Side-chain choices in a minibinder for a bacterial copper chaperone

The starting design was a helical minibinder of 77 residues that laid its second and third helices against a copper chaperone from Gammaproteobacteria. All structures and binding effects described here were computed rather than measured, and may be mistaken.

Target sequence: MEFRIRLASATPDVAAINDVLQSVDATAFVDIDPVDHSLRVTAWLEGADITSLLTNSGYSVREIKQLPSICCGGCGG

Starting binder: SREEYLAMVERMRRRYREEFERVLEEVGRKSPEMAAEFRAHFERAYEYVRRGTLSIRYAEKAMSALIAFMAAFVAAN

Helix 2 of the binder crossed the target's strands at Phe29 and Thr42, beside a charged group formed by target Glu2, Asp31 and Arg40. Helix 3 reached the target's helix from Ala15 to Gln22 and its loop at Ala26 and Thr27. Both helices met target Trp44. Each candidate was made from the best design up to that point, called the parent sequence, and compared with it.

The first candidate was R51A, in helix 2. Binder Arg51 formed a salt bridge with target Asp31 but also lay near the like-charged target Arg40. The predicted outcome was a gain in binding, and R51A entered the parent sequence. Ala51 made no steady target contact, so relief from repulsion probably outweighed the lost salt bridge.

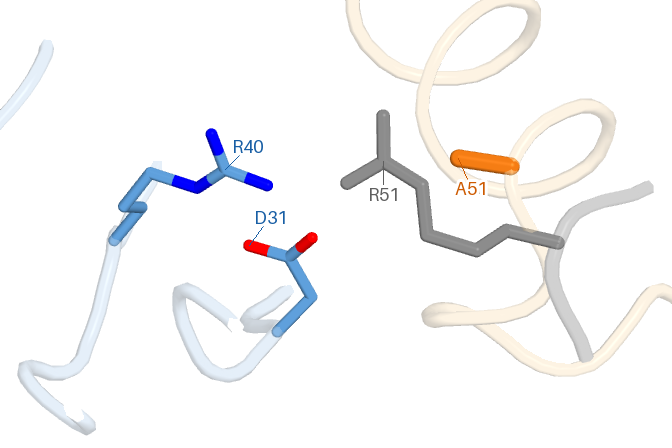
R51A beside target Asp31 and Arg40, with the old side chain gray, the new one orange and target residues blue. Only one of the repeated predictions is pictured each time, with dashes for its possible hydrogen bonds; the text follows the consensus of the predictions, so the two can differ.

F69K replaced a helix 3 phenylalanine that rested on target Trp44. With it, the binder was predicted to hold about as tightly, and the parent sequence stayed. Lys69 touched target Thr27 and Trp44, its long carbon chain perhaps standing in for the ring.

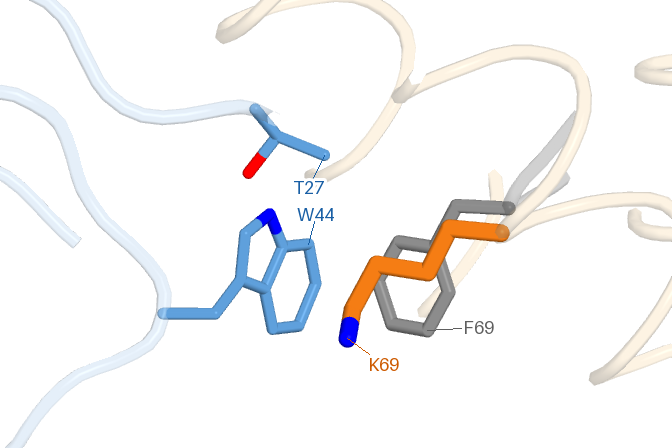
F69K beside target Thr27 and Trp44.

F38W/A62N enlarged binder Phe38, which met target Trp44 from helix 2, and Ala62, which met target Thr27 from helix 3. For this binder, the pair was predicted to hinder binding severely and was dropped. No reliable bound arrangement emerged. Crowding at either site was plausible, but the two effects could not be separated.

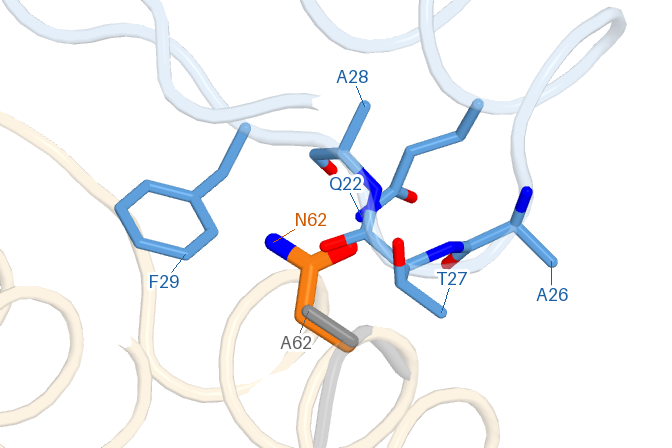
A62N overlaid on the parent pose, with target Gln22, Ala26, Thr27, Ala28 and Phe29.

Next came H41F/L54Y. Binder His41, in helix 2, hydrogen-bonded to the target's Thr27 backbone and to Trp44, and lay against both as well as Phe29 and Thr42. Leu54, in the binder's loop, touched target Phe29. With both substitutions included, the binder was expected to fall far short of the parent sequence. It could not be placed with confidence. Phenylalanine lacks histidine's hydrogen-bonding nitrogens and tyrosine is bulkier than leucine, so either might have been responsible.

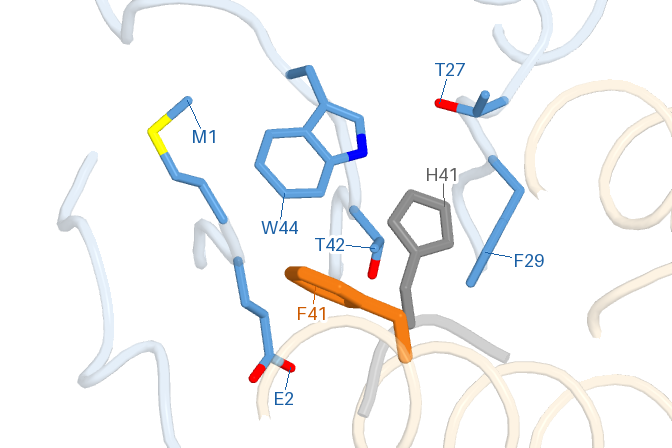
H41F overlaid on the parent pose, with target residues including Thr27, Phe29, Thr42 and Trp44.

A40R/Y48A altered helix 2, where Ala40 had no steady contact and Tyr48 lay against target Phe29, Asp31 and Arg40. The pair was expected to leave affinity intact and was not adopted. The binder's new Arg40 formed a salt bridge with target Glu2 and touched Ile70, while its Ala48 only grazed target Asp31. A gain at one site may have offset a loss at the other.

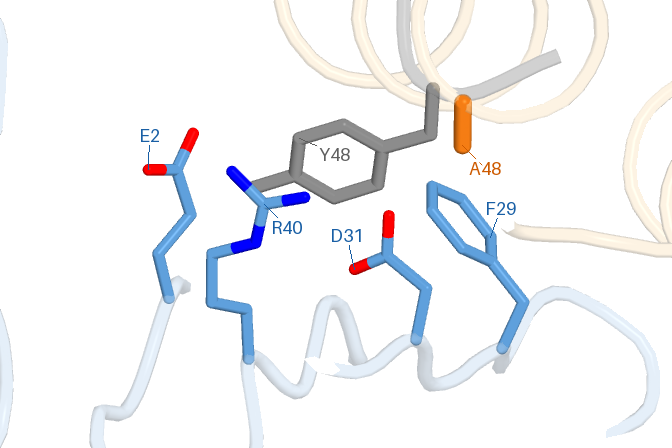
Y48A beside target Glu2, Phe29, Asp31 and Arg40.

H41Q/K61Q replaced binder His41, with its hydrogen bonds to target Thr27 and Trp44, and Lys61 of helix 3, which leaned on target Gln22. The computed outcome was a large loss of binding, and the pair was discarded. No dependable pose was found. Glutamine can form hydrogen bonds but may not have matched the ring's geometry, although the loss of Lys61 could also have contributed.

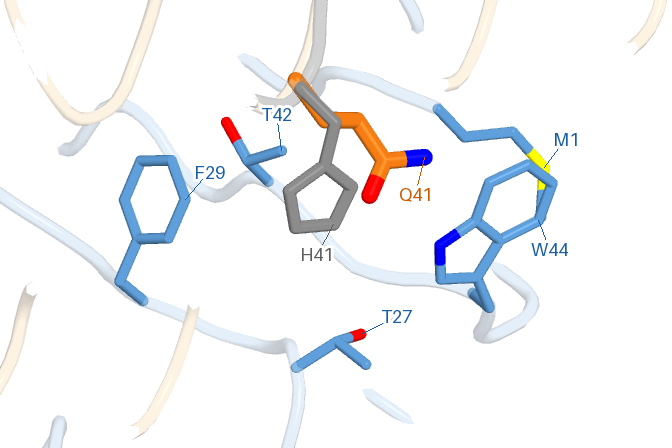
H41Q overlaid on the parent pose, with target Met1, Thr27, Phe29, Thr42 and Trp44.

K61D changed only the binder lysine lying on target Gln22. With it, the modelled binder appeared to bind less tightly, so lysine stayed. Asp61 scarcely reached target Gln22 and Ala26, and binder Tyr58 lost its packing on Gln22. The shorter chain, the reversed charge or both could have explained the loss.

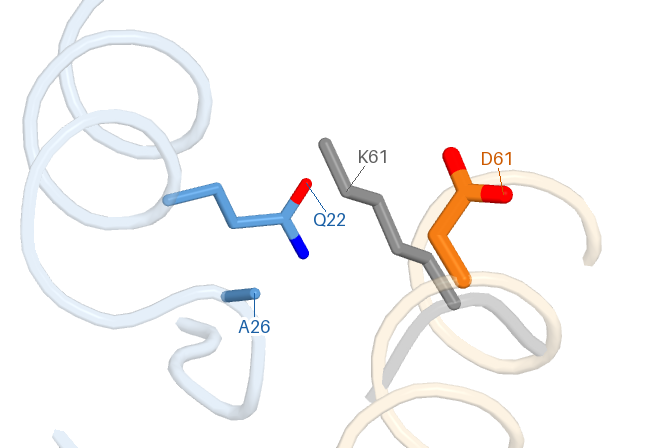
K61D beside target Gln22 and Ala26.

F69M returned to the binder phenylalanine on target Trp44. For this binder, the substitution was predicted to be neutral, and it was left out. Met69 touched target Thr27 and Trp44 as lysine had, again suggesting that a long, flexible chain could replace the ring.

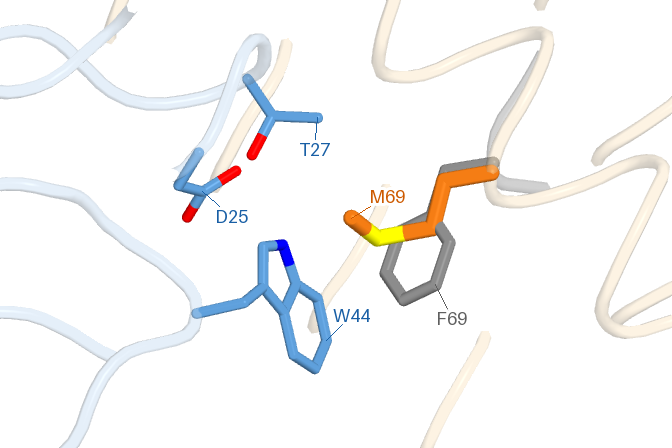
F69M beside target Asp25, Thr27 and Trp44.

Y48R/F69K changed binder Tyr48, on target Phe29, Asp31 and Arg40, together with binder Phe69, on target Trp44. As long as both were included, the binder was expected to outbind the parent sequence, and both were carried forward. Arg48 formed salt bridges with target Glu2 and Asp31 despite lying near target Arg40, while Lys69 touched target Thr27 and Trp44. Because F69K alone had been neutral in the same parent, the gain probably came from arginine reaching both acids.

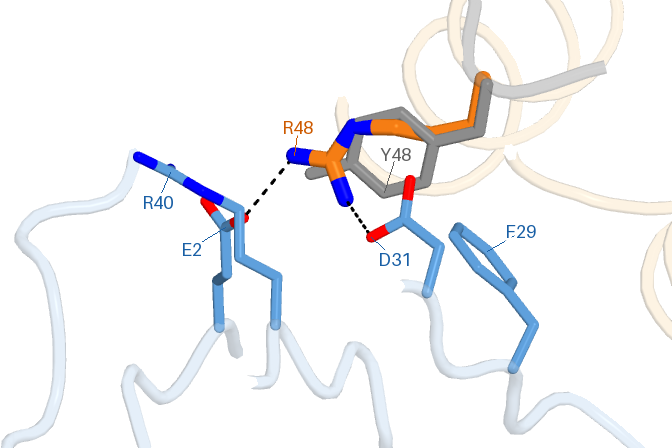
Y48R beside target Glu2, Phe29, Asp31 and Arg40.

Y58L/A65Y altered helix 3. Binder Tyr58 lay along target Ala15, Asn18 and Asp19, hydrogen-bonding to Asp19 and the Ala15 backbone, while binder Ala65 sat against target Ala26 and Thr27. The pair was expected to lower affinity sharply and was rejected. With no trustworthy pose to inspect, lost tyrosine hydrogen bonds and crowding at position 65 both remained possible causes.

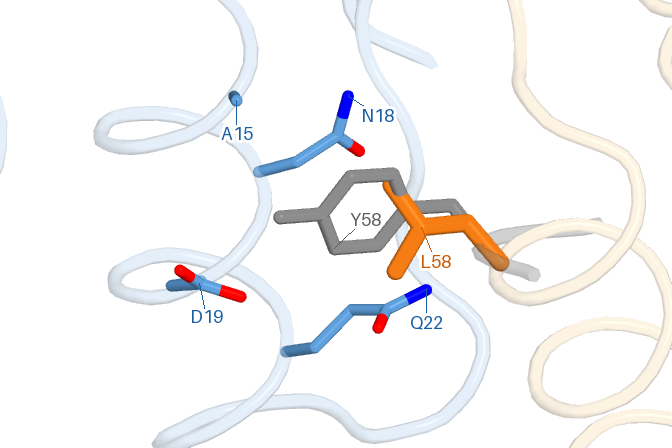
Y58L overlaid on the parent pose, with target Ala15, Asn18, Asp19 and Gln22.

A36R lengthened a helix 2 alanine that just brushed target Ile70. The predicted outcome was no real change in binding, and the parent sequence stood. Arg36 settled against Ile70, but binder Glu37 lost a hydrogen bond to target Ser69, possibly an even trade.

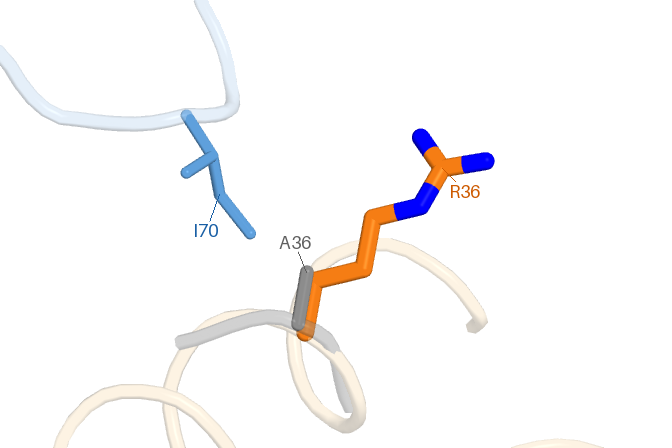
A36R beside target Ile70.

Y16H/A36R combined that substitution near target Ile70 with one in helix 1, where Tyr16 had no steady target contact. With the pair, the binder was predicted to hold about as tightly, and neither was kept. His16 made no steady contact either, and Arg36 only skimmed Ile70, suggesting that these side chains added little.

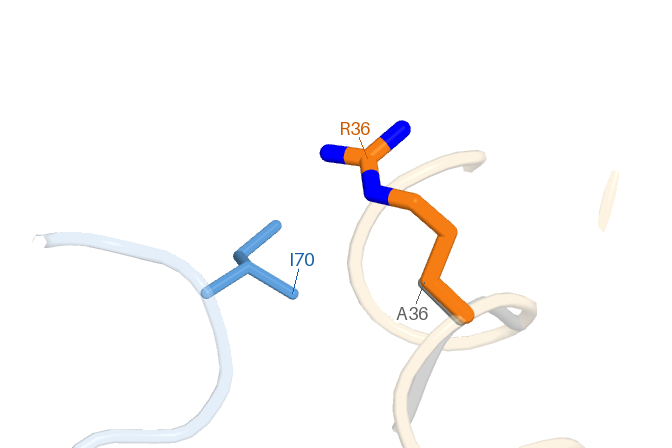
A36R in the Y16H/A36R candidate, beside target Ile70.

L54R put a charge in place of the binder's loop leucine on target Phe29. For this binder, it was predicted to hinder binding greatly, so leucine remained. Arg54 found no steady partner on the target. Binder Arg44 also lost contact with Phe29, and binder Arg48 shifted its packing from target Asp31 to Phe29. The leucine probably gave that ring a close-fitting nonpolar cover.

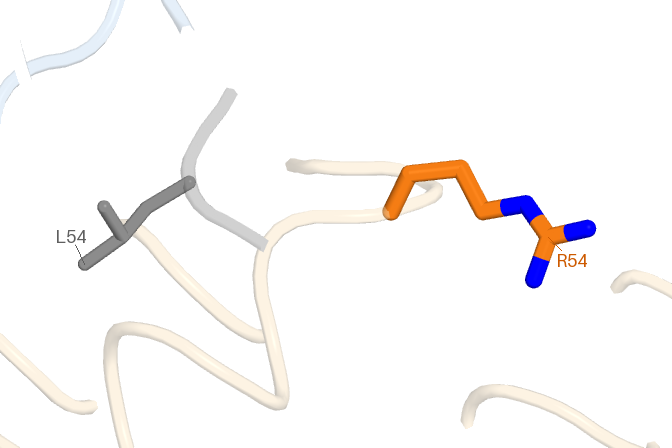
L54R with the parent binder overlaid on the new pose, and no target residue near enough to be drawn.

R17V/A40D changed Arg17 in helix 1 and Ala40 in helix 2, neither in steady contact with the target. With both included, the binder was expected to outbind the parent sequence, and it became the new parent. Asp40 touched target Ile70, Val17 made no steady contact, and binder Glu37 lost its hydrogen bond to target Ser69. These contacts did not explain the gain, and neither substitution could be credited alone.

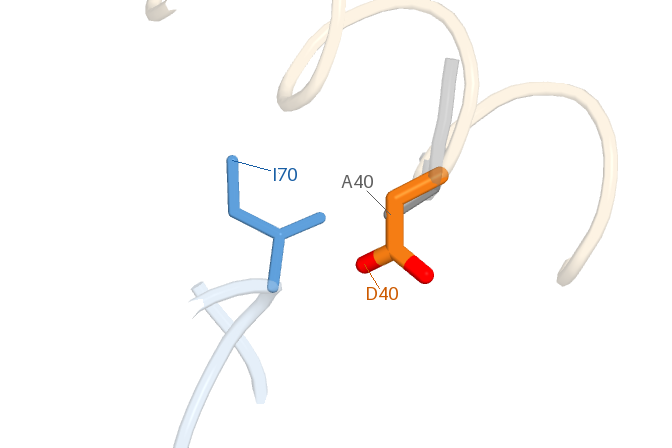
A40D beside target Ile70.

H41L/K69F replaced binder His41, which bonded to the target's Thr27 backbone and touched Phe29 and Thr42, and binder Lys69, on target Thr27 and Trp44. The pair was expected to lower affinity greatly and was set aside. No convincing complex emerged. Phenylalanine had been acceptable at position 69 earlier, so suspicion fell on the leucine, whose side chain cannot form the hydrogen bond.

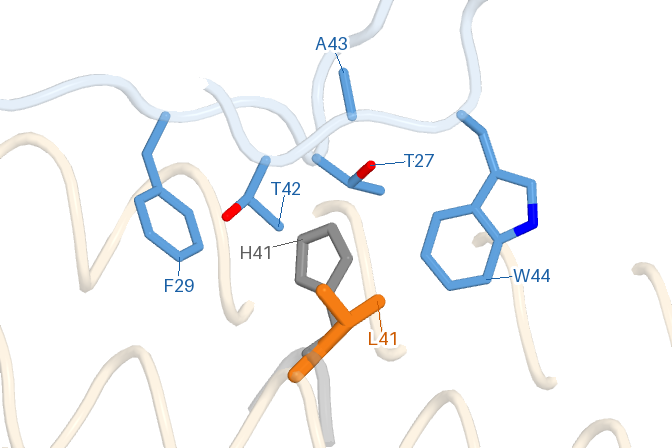
H41L overlaid on the parent pose, with target Thr27, Phe29, Thr42, Ala43 and Trp44.

Y58N shortened the binder tyrosine lying along target Ala15, Asn18 and Asp19. The computed outcome was a loss of binding, and tyrosine was retained. Asn58 made only glancing contact with target Asn18 and Gln22, and binder Arg44 lost its hydrogen bond to target Thr42. A polar group without the ring's reach was apparently insufficient.

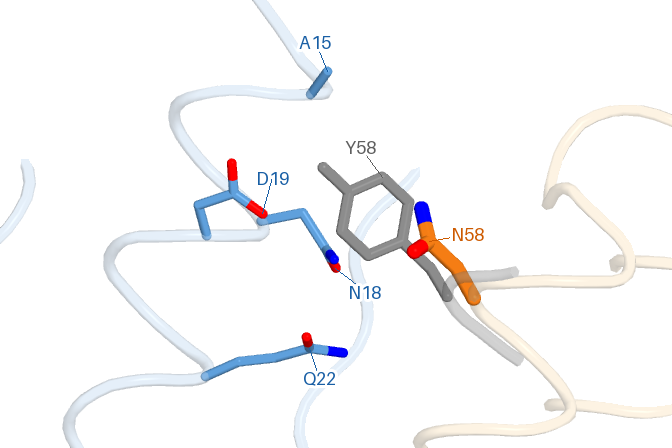
Y58N beside target Ala15, Asn18, Asp19 and Gln22.

A36R was then tried in the updated parent sequence, where Ala36 had no steady target contact. With it, the modelled binder appeared to bind just as tightly, and the parent was unchanged. Arg36 made no lasting contact either, consistent with a position at the rim of the interface.

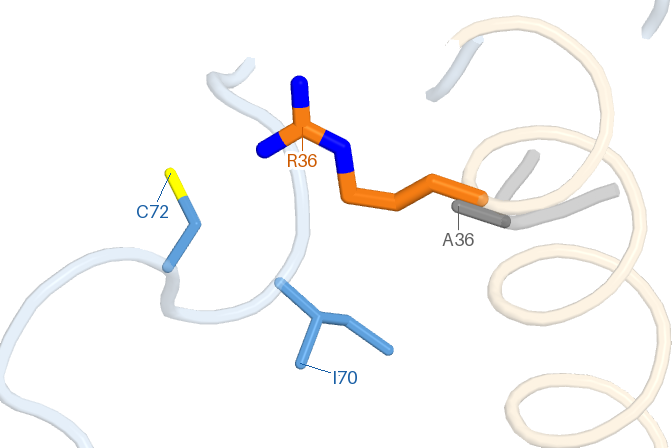
A36R beside target Ile70 and Cys72.

T53N/Y58I changed the binder's loop residue Thr53, which hydrogen-bonded to target Asp31 and touched Pro34, along with Tyr58 on the target's helix. For this binder, the pair was predicted to hinder binding and was not kept. Asn53 still touched target Asp31 and Ile58 touched target Asn18, but both sites lost their hydrogen bonds, and either loss might have mattered.

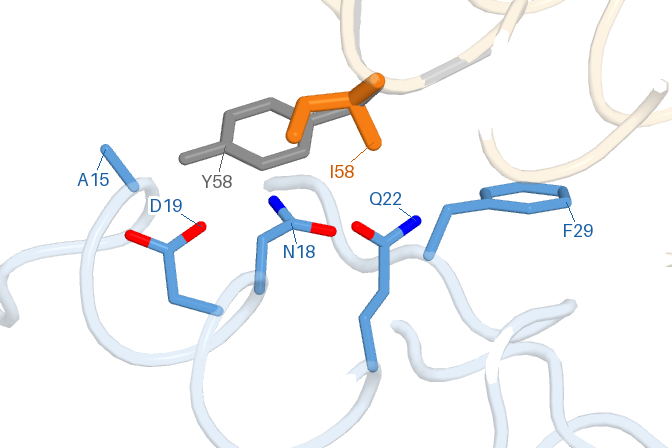
Y58I beside target Ala15, Asn18, Asp19, Gln22 and Phe29.

The best design overall carried R17V/A40D/Y48R/R51A/F69K. It was predicted to bind far better than the starting design, and its interface was modelled with confidence.

Final binder: SREEYLAMVERMRRRYVEEFERVLEEVGRKSPEMAAEFRDHFERAYERVRAGTLSIRYAEKAMSALIAKMAAFVAAN

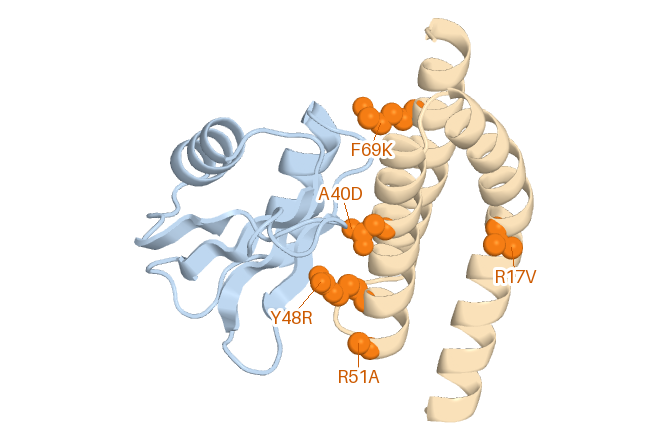
The final complex, with the target pale blue, the binder pale orange and side chains that differ from the start as orange spheres.

The predictions favored a binder that covered target Thr27 and Phe29 with histidine at position 41 and nonpolar leucine at 54, and that reached the target's helix with tyrosine at 58 and a long lysine at 61. Every candidate lacking His41 fared far worse, although that residue was never changed alone. At the target's charged patch, they favored arginine at binder position 48, within reach of target Glu2 and Asp31, and alanine over arginine at 51. Binder Arg44 and Thr53 supplied further polar contacts there, though neither was tested in isolation.

Binder position 69 accepted phenylalanine, methionine or lysine against target Trp44, arginine at 36 made little difference, and Val17 and Asp40 were favored as a pair. The predictions argued against arginine at 54, aspartate at 61 and smaller side chains at 58. Less certainly, because the evidence came from paired substitutions, they also argued against added bulk at 38, 62 and 65, where the binder already lay against the target's loops.